The binder covers a patch of helices, strands and loops on a SLAP domain-containing protein from Fictibacillus. It is a nanobody, and it meets this surface mostly through its third binding loop, CDR3.

Target sequence: MQRLVYENSWDKAVADQDRETIEKVFQETCIPGEQETSFSMIRTALNYKGELLVTGVLHNYKQDRFTVEKKQLTYKEEGRTIAESVFTIPQIVLEAETSMPWTFIFPVESIKNEPVLAGGQLDFIN

Starting binder: QVQLVEYGGGSVQAGGYLRLSCVASGSIFSLLDLGWYRQAPGKERELVASIDSDGTTDYADSVKGRFTISRDNAKNTVYLQMNSLKPEDTAVYYCAADQRMGIPRRYWGQGTQVTVSS

In silico complex, binder last:
């Protein structure tokens, strides 16, 4: 059975209202019997520095541990590529059949087109 | 969730100084990115100064060298020291906090009036 887990710093810092939102998205987007890792969107935003923050629930449906090491991610809005970058994030360690909330931060230089911050989708390329 | 209250606004003569403070509650303050914005009548709200959770600061060109943003994590407080005030600095000043851990959110204070007379 797929389980929702929190990375340690998220577990310390996430407010109860945000936990409720994350749990709801997890319940609504978790697909029984799925075999592919996926990412379910919650929110996108730009910070003071102009970096693009992409927040959602990362689902590992596999029986093997999933990590983010040299993973190429593409963020699109309505099919248009907005940002693309390679991520290595040691804090992300998803055991078999676990899901976890995370925010991927795309550096300003990786943003190829102006975001509208709506209709977004995040995909792993490799 | 995050509540922000500004203090220290008021009226001063051109060339004077004021220190604004903003006290935050309802979150882990050291994890917030903080900023001061201002809005003059008939104008859009603009960023004046920011200080991130690592202490890195940035300033609008119009206030560089005159304003200093700082934070005291033990007191859950962000400050704006405003020196060499000009009539053009007259505005309502707002404290803002960006929640970076969890779902990204920006919280606003109610604002405090700063009036600089010539």
């Amino acid at each position: 059975m797929q389980r929702l887990v929190y990375e340690n710093s998220w577990d310390k810092a996430v407010a109860d209202q945000d936990r409720e939102t994350i749990e709801k998205v997890f319940q609504e987007t978790c697909i029984p019997g799925e075999q592919e890792t996926s990412f379910s969107m919650i929110r996108t935003a730009l910070n003071y520095k102009g970096e693009l923050l992409v927040t959602g629930v990362l689902h590992n449906y596999k029986q093997d541990r999933f990590t983010v090491e040299k993973k190429q991610l593409t963020y699109k809005e309505e099919g248009r590529t907005i940002a693309e970058s390679v991520f290595t994030i040691p804090q992300i360690v998803l055991e078999a059949e676990t899901s976890m909330p995370w925010t991927f931060i795309f550096p300003v230089e990786s943003i190829k087109n102006e975001p509208v911050l709506a209709g977004g989708q995040l995909d792993f390329i490799n | 969730q995050v509540q922000l209250v500004e203090y220290g606004g008021g009226s001063v003569q051109a060339g004077g100084y004021l220190r604004l403070s903003c006290v935050a509650s309802g979150s882990i303050f050291s994890l917030l990115d903080l900023g001061w914005y201002r809005q003059a009548p008939g104008k859009e709200r603009e960023l004046v100064a920011s200080i991130d959770s690592d202490g890195t600061t940035d300033y609008a060109d119009s206030v560089k060298g005159r304003f200093t943003i700082s934070r005291d994590n033990a007191k859950n407080t962000v400050y704006l020291q405003m020196n060499s005030l000009k009539p053009e600095d007259t505005a309502v000043y707002y404290c803002a906090a960006d929640q970076r851990m969890g779902i990204p959110r920006r919280y606003w204070g109610q604002g405090t009036q700063v009036t600089v007379s010539s």

Residues are numbered sequentially along each chain, not by an antibody scheme. All structures and binding outcomes here are computed, not measured. Each variant is built on the running best, initially the starting binder.

## Variant 1

Q: Do D33N and G102F favour binding or disfavour it?

A: They strongly disfavour it, in prediction. Binder G102 lightly brushes target W10, V14, T55 and T103, while binder D33 rests on target Y48. The variant has no reliable pose, possibly because a phenyl ring cannot fit where glycine sits.

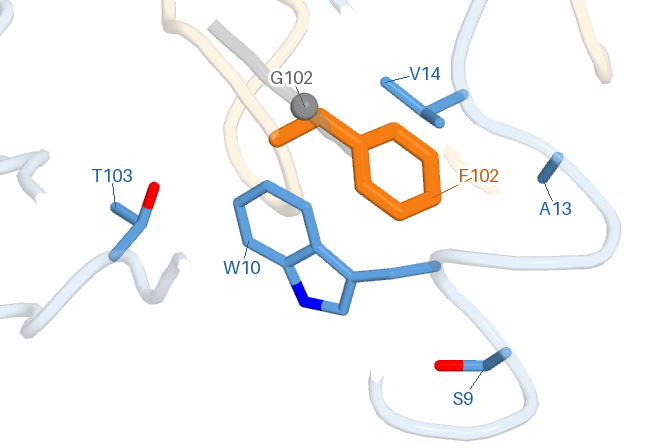
G102F near target W10, V14 and T103, with the old side chain gray, the new one orange and target residues blue. Throughout, dashed lines are the polar contacts of just the one model drawn; only those that persist from model to model count as bonds in the text.

## Variant 2

Q: Imagine the running best with only D33W and R105Q changed. How does its affinity compare?

A: Predicted affinity is lower. W33 keeps the contact with target Y48 and adds a hydrogen bond. Q105 replaces a like-charge encounter with target R43 by a hydrogen bond, but gives up the salt bridge to target D18. That loss may outweigh the gains.

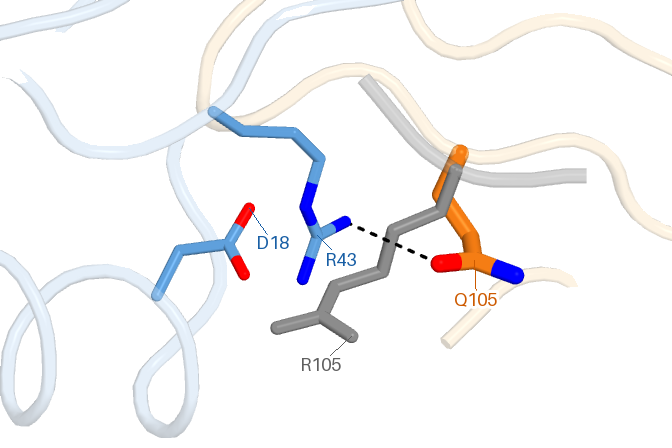
R105Q beside target D18 and R43.

## Variant 3

Q: What happens to binding when the binder carries Q99G and P104W?

A: It is predicted to deteriorate sharply. Q99 hydrogen-bonds to target D18, and P104 lies against target L53 and T55. No dependable pose emerges after the swaps, which may loosen CDR3 and crowd the target strands.

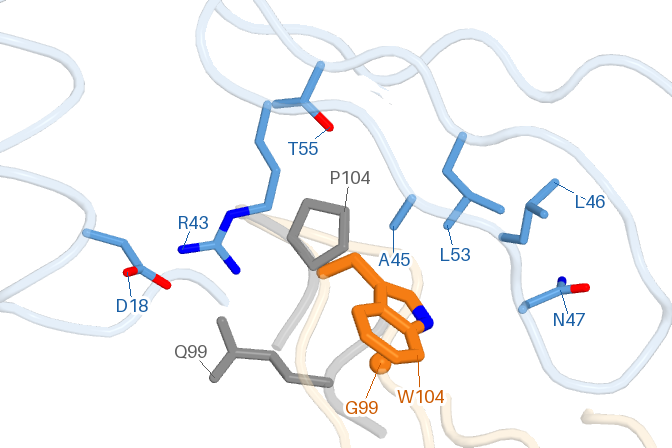
P104W and Q99G with target D18, R43, L53 and T55.

## Variant 4

Q: Do D98V and G102I help binding or hinder it?

A: They are expected to hinder it greatly. D98 ordinarily leans on target Y48, but this variant cannot be placed with confidence. Branched isoleucine may be too large for the glycine's spot.

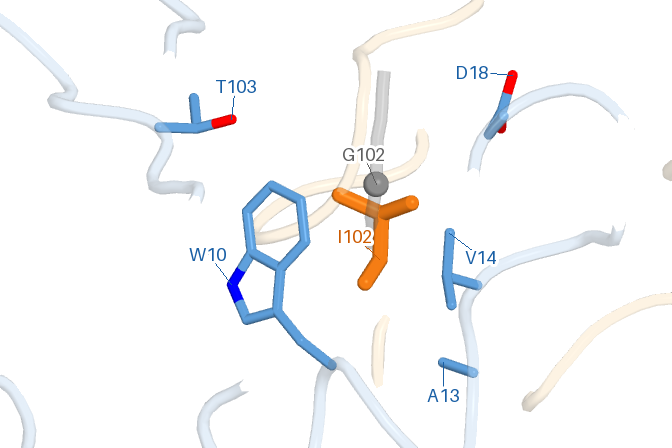
G102I among target W10, A13, V14 and T103.

## Variant 5

Q: Suppose only L34K and G102H differ. Where does affinity stand?

A: Far lower, as modelled, with no trustworthy pose. L34 only grazes target Y48, so lysine might disturb the nanobody's own packing, while histidine might crowd target W10 and V14.

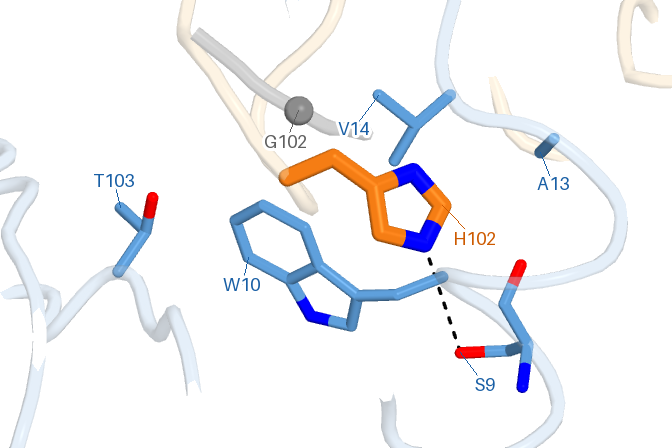
G102H near target W10, V14 and T103.

## Variant 6

Q: What becomes of binding with D52P and I103L?

A: It is predicted to stay about level. P52 trades a salt bridge with target K49 for contact with target Y48. L103 keeps isoleucine's partners, target D18, T21, I42 and R43, adding contact with I22 and a backbone hydrogen bond to D18. Gains and losses may cancel, and neither swap is kept.

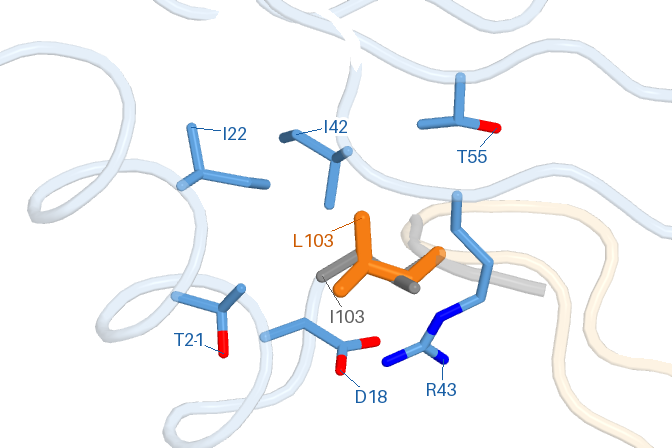
I103L against target D18, T21, I22, I42 and R43.

## Variant 7

Q: Do I28T and R100K favour binding or disfavour it?

A: They favour predicted binding, and both enter the running best. Position 28 loses a faint touch on target A13, and position 100 gains one on target T103. These small changes do not explain the improvement.

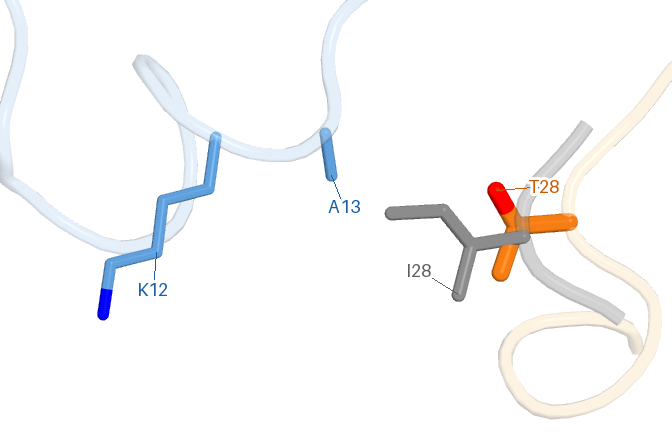
I28T near target K12 and A13.

## Variant 8

Q: Picture the running best with P104D and R106Y. How does affinity compare?

A: Computed affinity is much lower. D104 forms a salt bridge with target R43 but loses proline's packing on target L53 and T55. Y106 engages target N47 and L53, where arginine made only light contacts nearby. The pose shifts and binder D33, L47 and S50 leave target Y48, which may cost more than the new contacts repay.

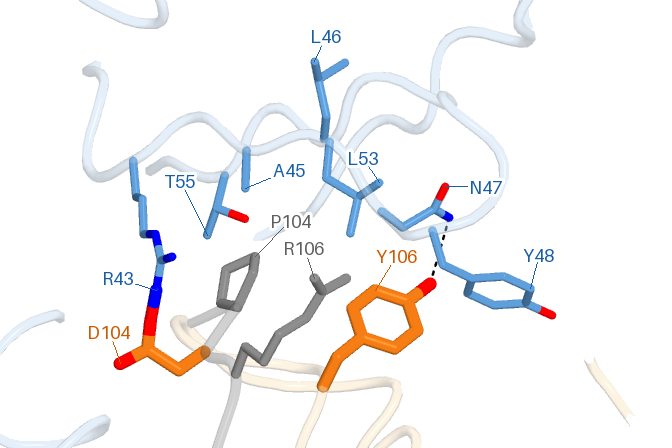
P104D and R106Y with target R43, N47, Y48 and L53.

## Variant 9

Q: How does binding respond to P104L and R106F?

A: It is expected to fall steeply, and no credible pose remains. R106 only skims target L46, N47 and Y48, so losing the rigid, well-seated proline is a plausible cause, though unproven.

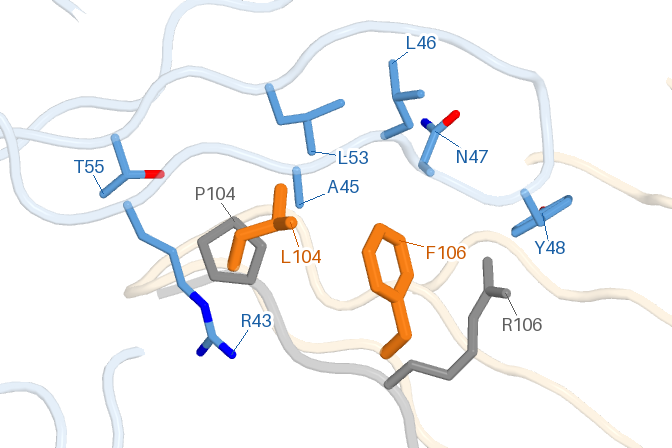
P104L and R106F near target R43, Y48, L53 and T55.

## Variant 10

Q: Do L31Y and D98E work for binding or against it?

A: For it, by prediction, and both are carried forward. L31 hardly reaches target A13, whereas the broader Y31 lies across S9, K12 and A13 of that helix. E98, one carbon longer than aspartate, settles against target N47 and Y48 and hydrogen-bonds to the latter's backbone. Binder T28 also gains a hydrogen bond to the target K12 backbone. Extra reach may help at either site.

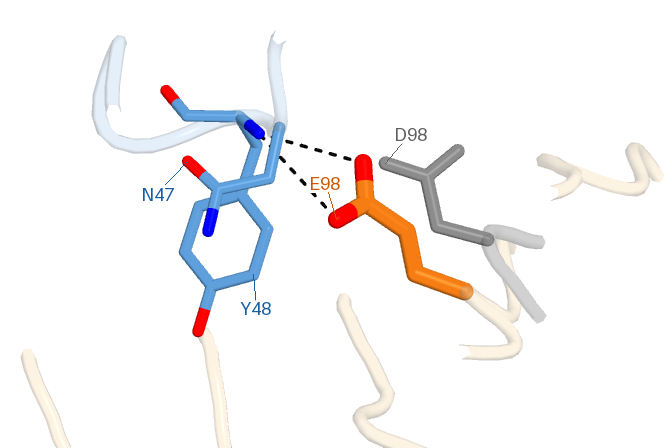
D98E beside target N47 and Y48.

## Variant 11

Q: Imagine changing only M101N and P104L. What is the affinity then?

A: Far below the running best, as computed. N101 exchanges methionine's packing on target S9, W10 and A13 for a hydrogen bond to S9, probably a poor trade on a largely nonpolar patch. L104 reaches target A45 and N47 but leaves T55. Either swap could be responsible.

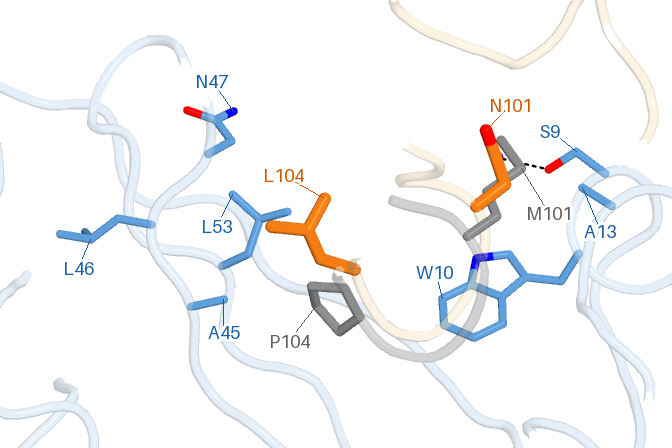
P104L and M101N with target S9, W10, A13, N47 and L53.

## Variant 12

Q: What happens to binding with Y31W and G102N?

A: Modelled binding deteriorates greatly. W31 keeps target A13 but loses S9 and K12. N102 presses on target W10 and A13, while binder T28 and K100 lose hydrogen bonds. Even a modest side chain at 102 may displace its neighbours.

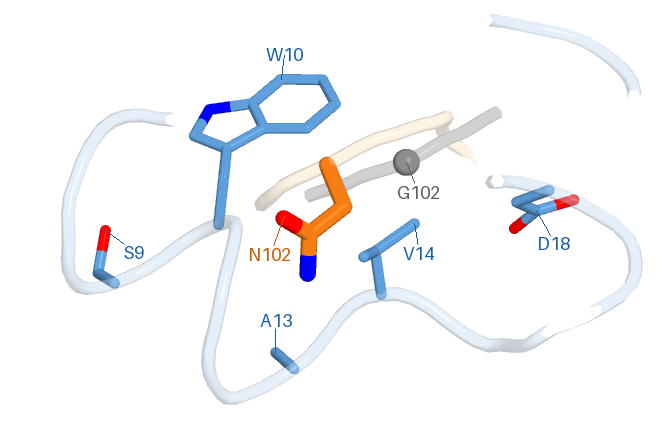
G102N among target W10, A13 and V14.

## Variant 13

Q: Do K100W and I103N favour binding or disfavour it?

A: They heavily disfavour predicted binding, leaving no reliable pose. K100 bonds to target T103 through its backbone, while I103 nestles among target D18, T21, I42 and R43. Polar asparagine probably fills that space poorly, though tryptophan's bulk may also matter.

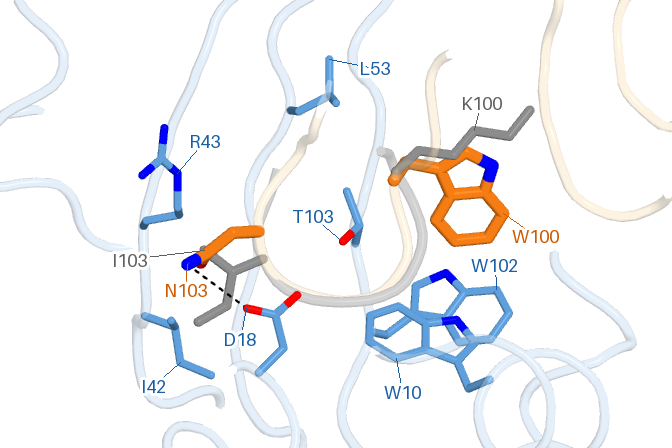
I103N and K100W with target D18, I42, R43 and T103.

## Variant 14

Q: Take a version differing only by T28I and G102V. How does its affinity compare?

A: It is expected to be far lower. I28 touches target K12 and A13 but lacks threonine's hydrogen bond. V102 gains packing on target W10, A13 and V14, yet binder L47 and D52 lose interactions with target Y48. Valine may act as a wedge, making local contacts at the expense of distant ones.

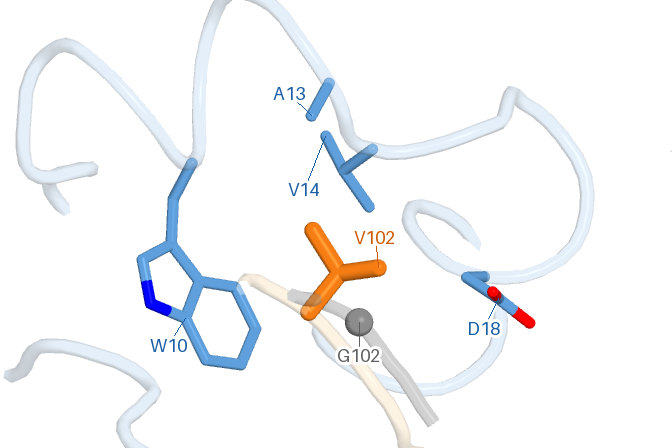
G102V beside target W10, A13 and V14.

## Variant 15

Q: How does binding fare with T28E and Y31Q?

A: It is predicted to weaken. E28 contacts target A13 but loses the hydrogen bond to the target K12 backbone, and Q31 makes no lasting contact. Flexible, polar glutamine seems a poor substitute for a ring lying along the helix.

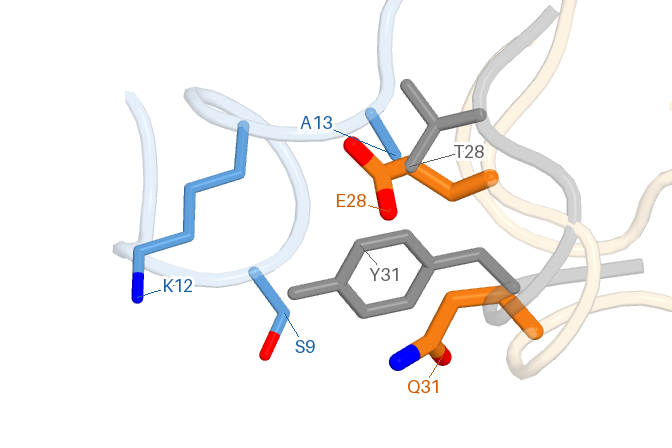
Y31Q and T28E near target S9, K12 and A13.

## Variant 16

Q: Do I51F and M101V help binding or hinder it?

A: They help, as modelled, and both join the running best. Compact, nonpolar V101 covers target S9, W10 and A13, as methionine does. The backbone hydrogen bond to target T103 passes from binder K100 to G102, and binder D52 gains packing on target Y48, although Q99 and I103 lose hydrogen bonds to target D18. Position 51 has no steady target contact before or after, so any effect there is probably indirect. Neither swap can be credited alone.

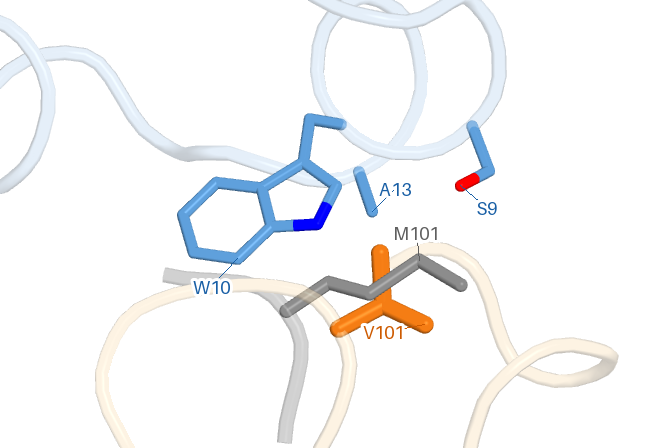
M101V against target S9, W10 and A13.

## Variant 17

Q: Suppose the running best takes P104T and R105Q. Where does affinity land?

A: Much lower, in prediction. T104 leaves target L53 and T55, and its backbone hydrogen bond moves from target R43 to D18. Q105 finds target L53, T55 and T103 but forfeits the D18 salt bridge. The loop appears to settle into a poorer arrangement.

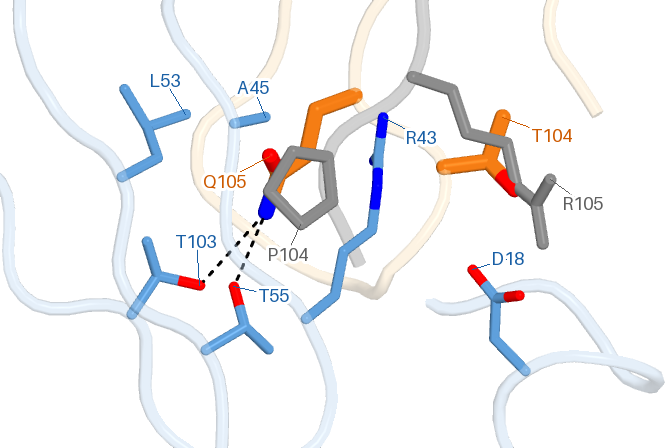
P104T and R105Q with target D18, R43, L53 and T55.

## The final design

The best design overall is variant 16, carrying I28T, L31Y, I51F, D98E, R100K and M101V. Its predicted binding is far better than the starting binder's, and its interface is modelled with confidence.

Final binder: QVQLVEYGGGSVQAGGYLRLSCVASGSTFSYLDLGWYRQAPGKERELVASFDSDGTTDYADSVKGRFTISRDNAKNTVYLQMNSLKPEDTAVYYCAAEQKVGIPRRYWGQGTQVTVSS

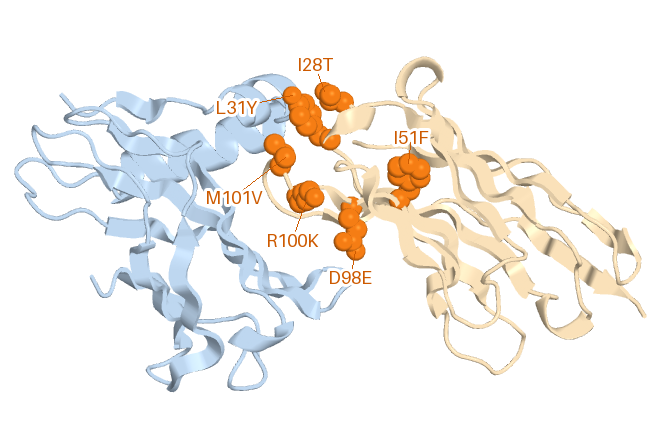
The final complex, with the target pale blue, the binder pale orange and side chains that differ from the start as orange spheres.

## What this target wants

The predictions favour a closely fitted CDR3: a nonpolar side chain at 101 against target W10 and A13, glycine at 102, isoleucine or perhaps leucine at 103 by target I42, proline at 104 over target L53 and T55, and arginine at 105 paired with target D18. On the flanks, they favour threonine at 28 and tyrosine at 31 along the target K12 helix, with glutamate at 98 and aspartate at 52 holding the target loop around Y48 and K49.

Because swaps come in pairs, these preferences are inferences. Still, every variant replacing G102 or P104 is predicted to bind far worse, even when it gains contacts. The predictions favour leaving those two alone, and avoiding polar side chains at 101 and 103 or loss of the charge at 105.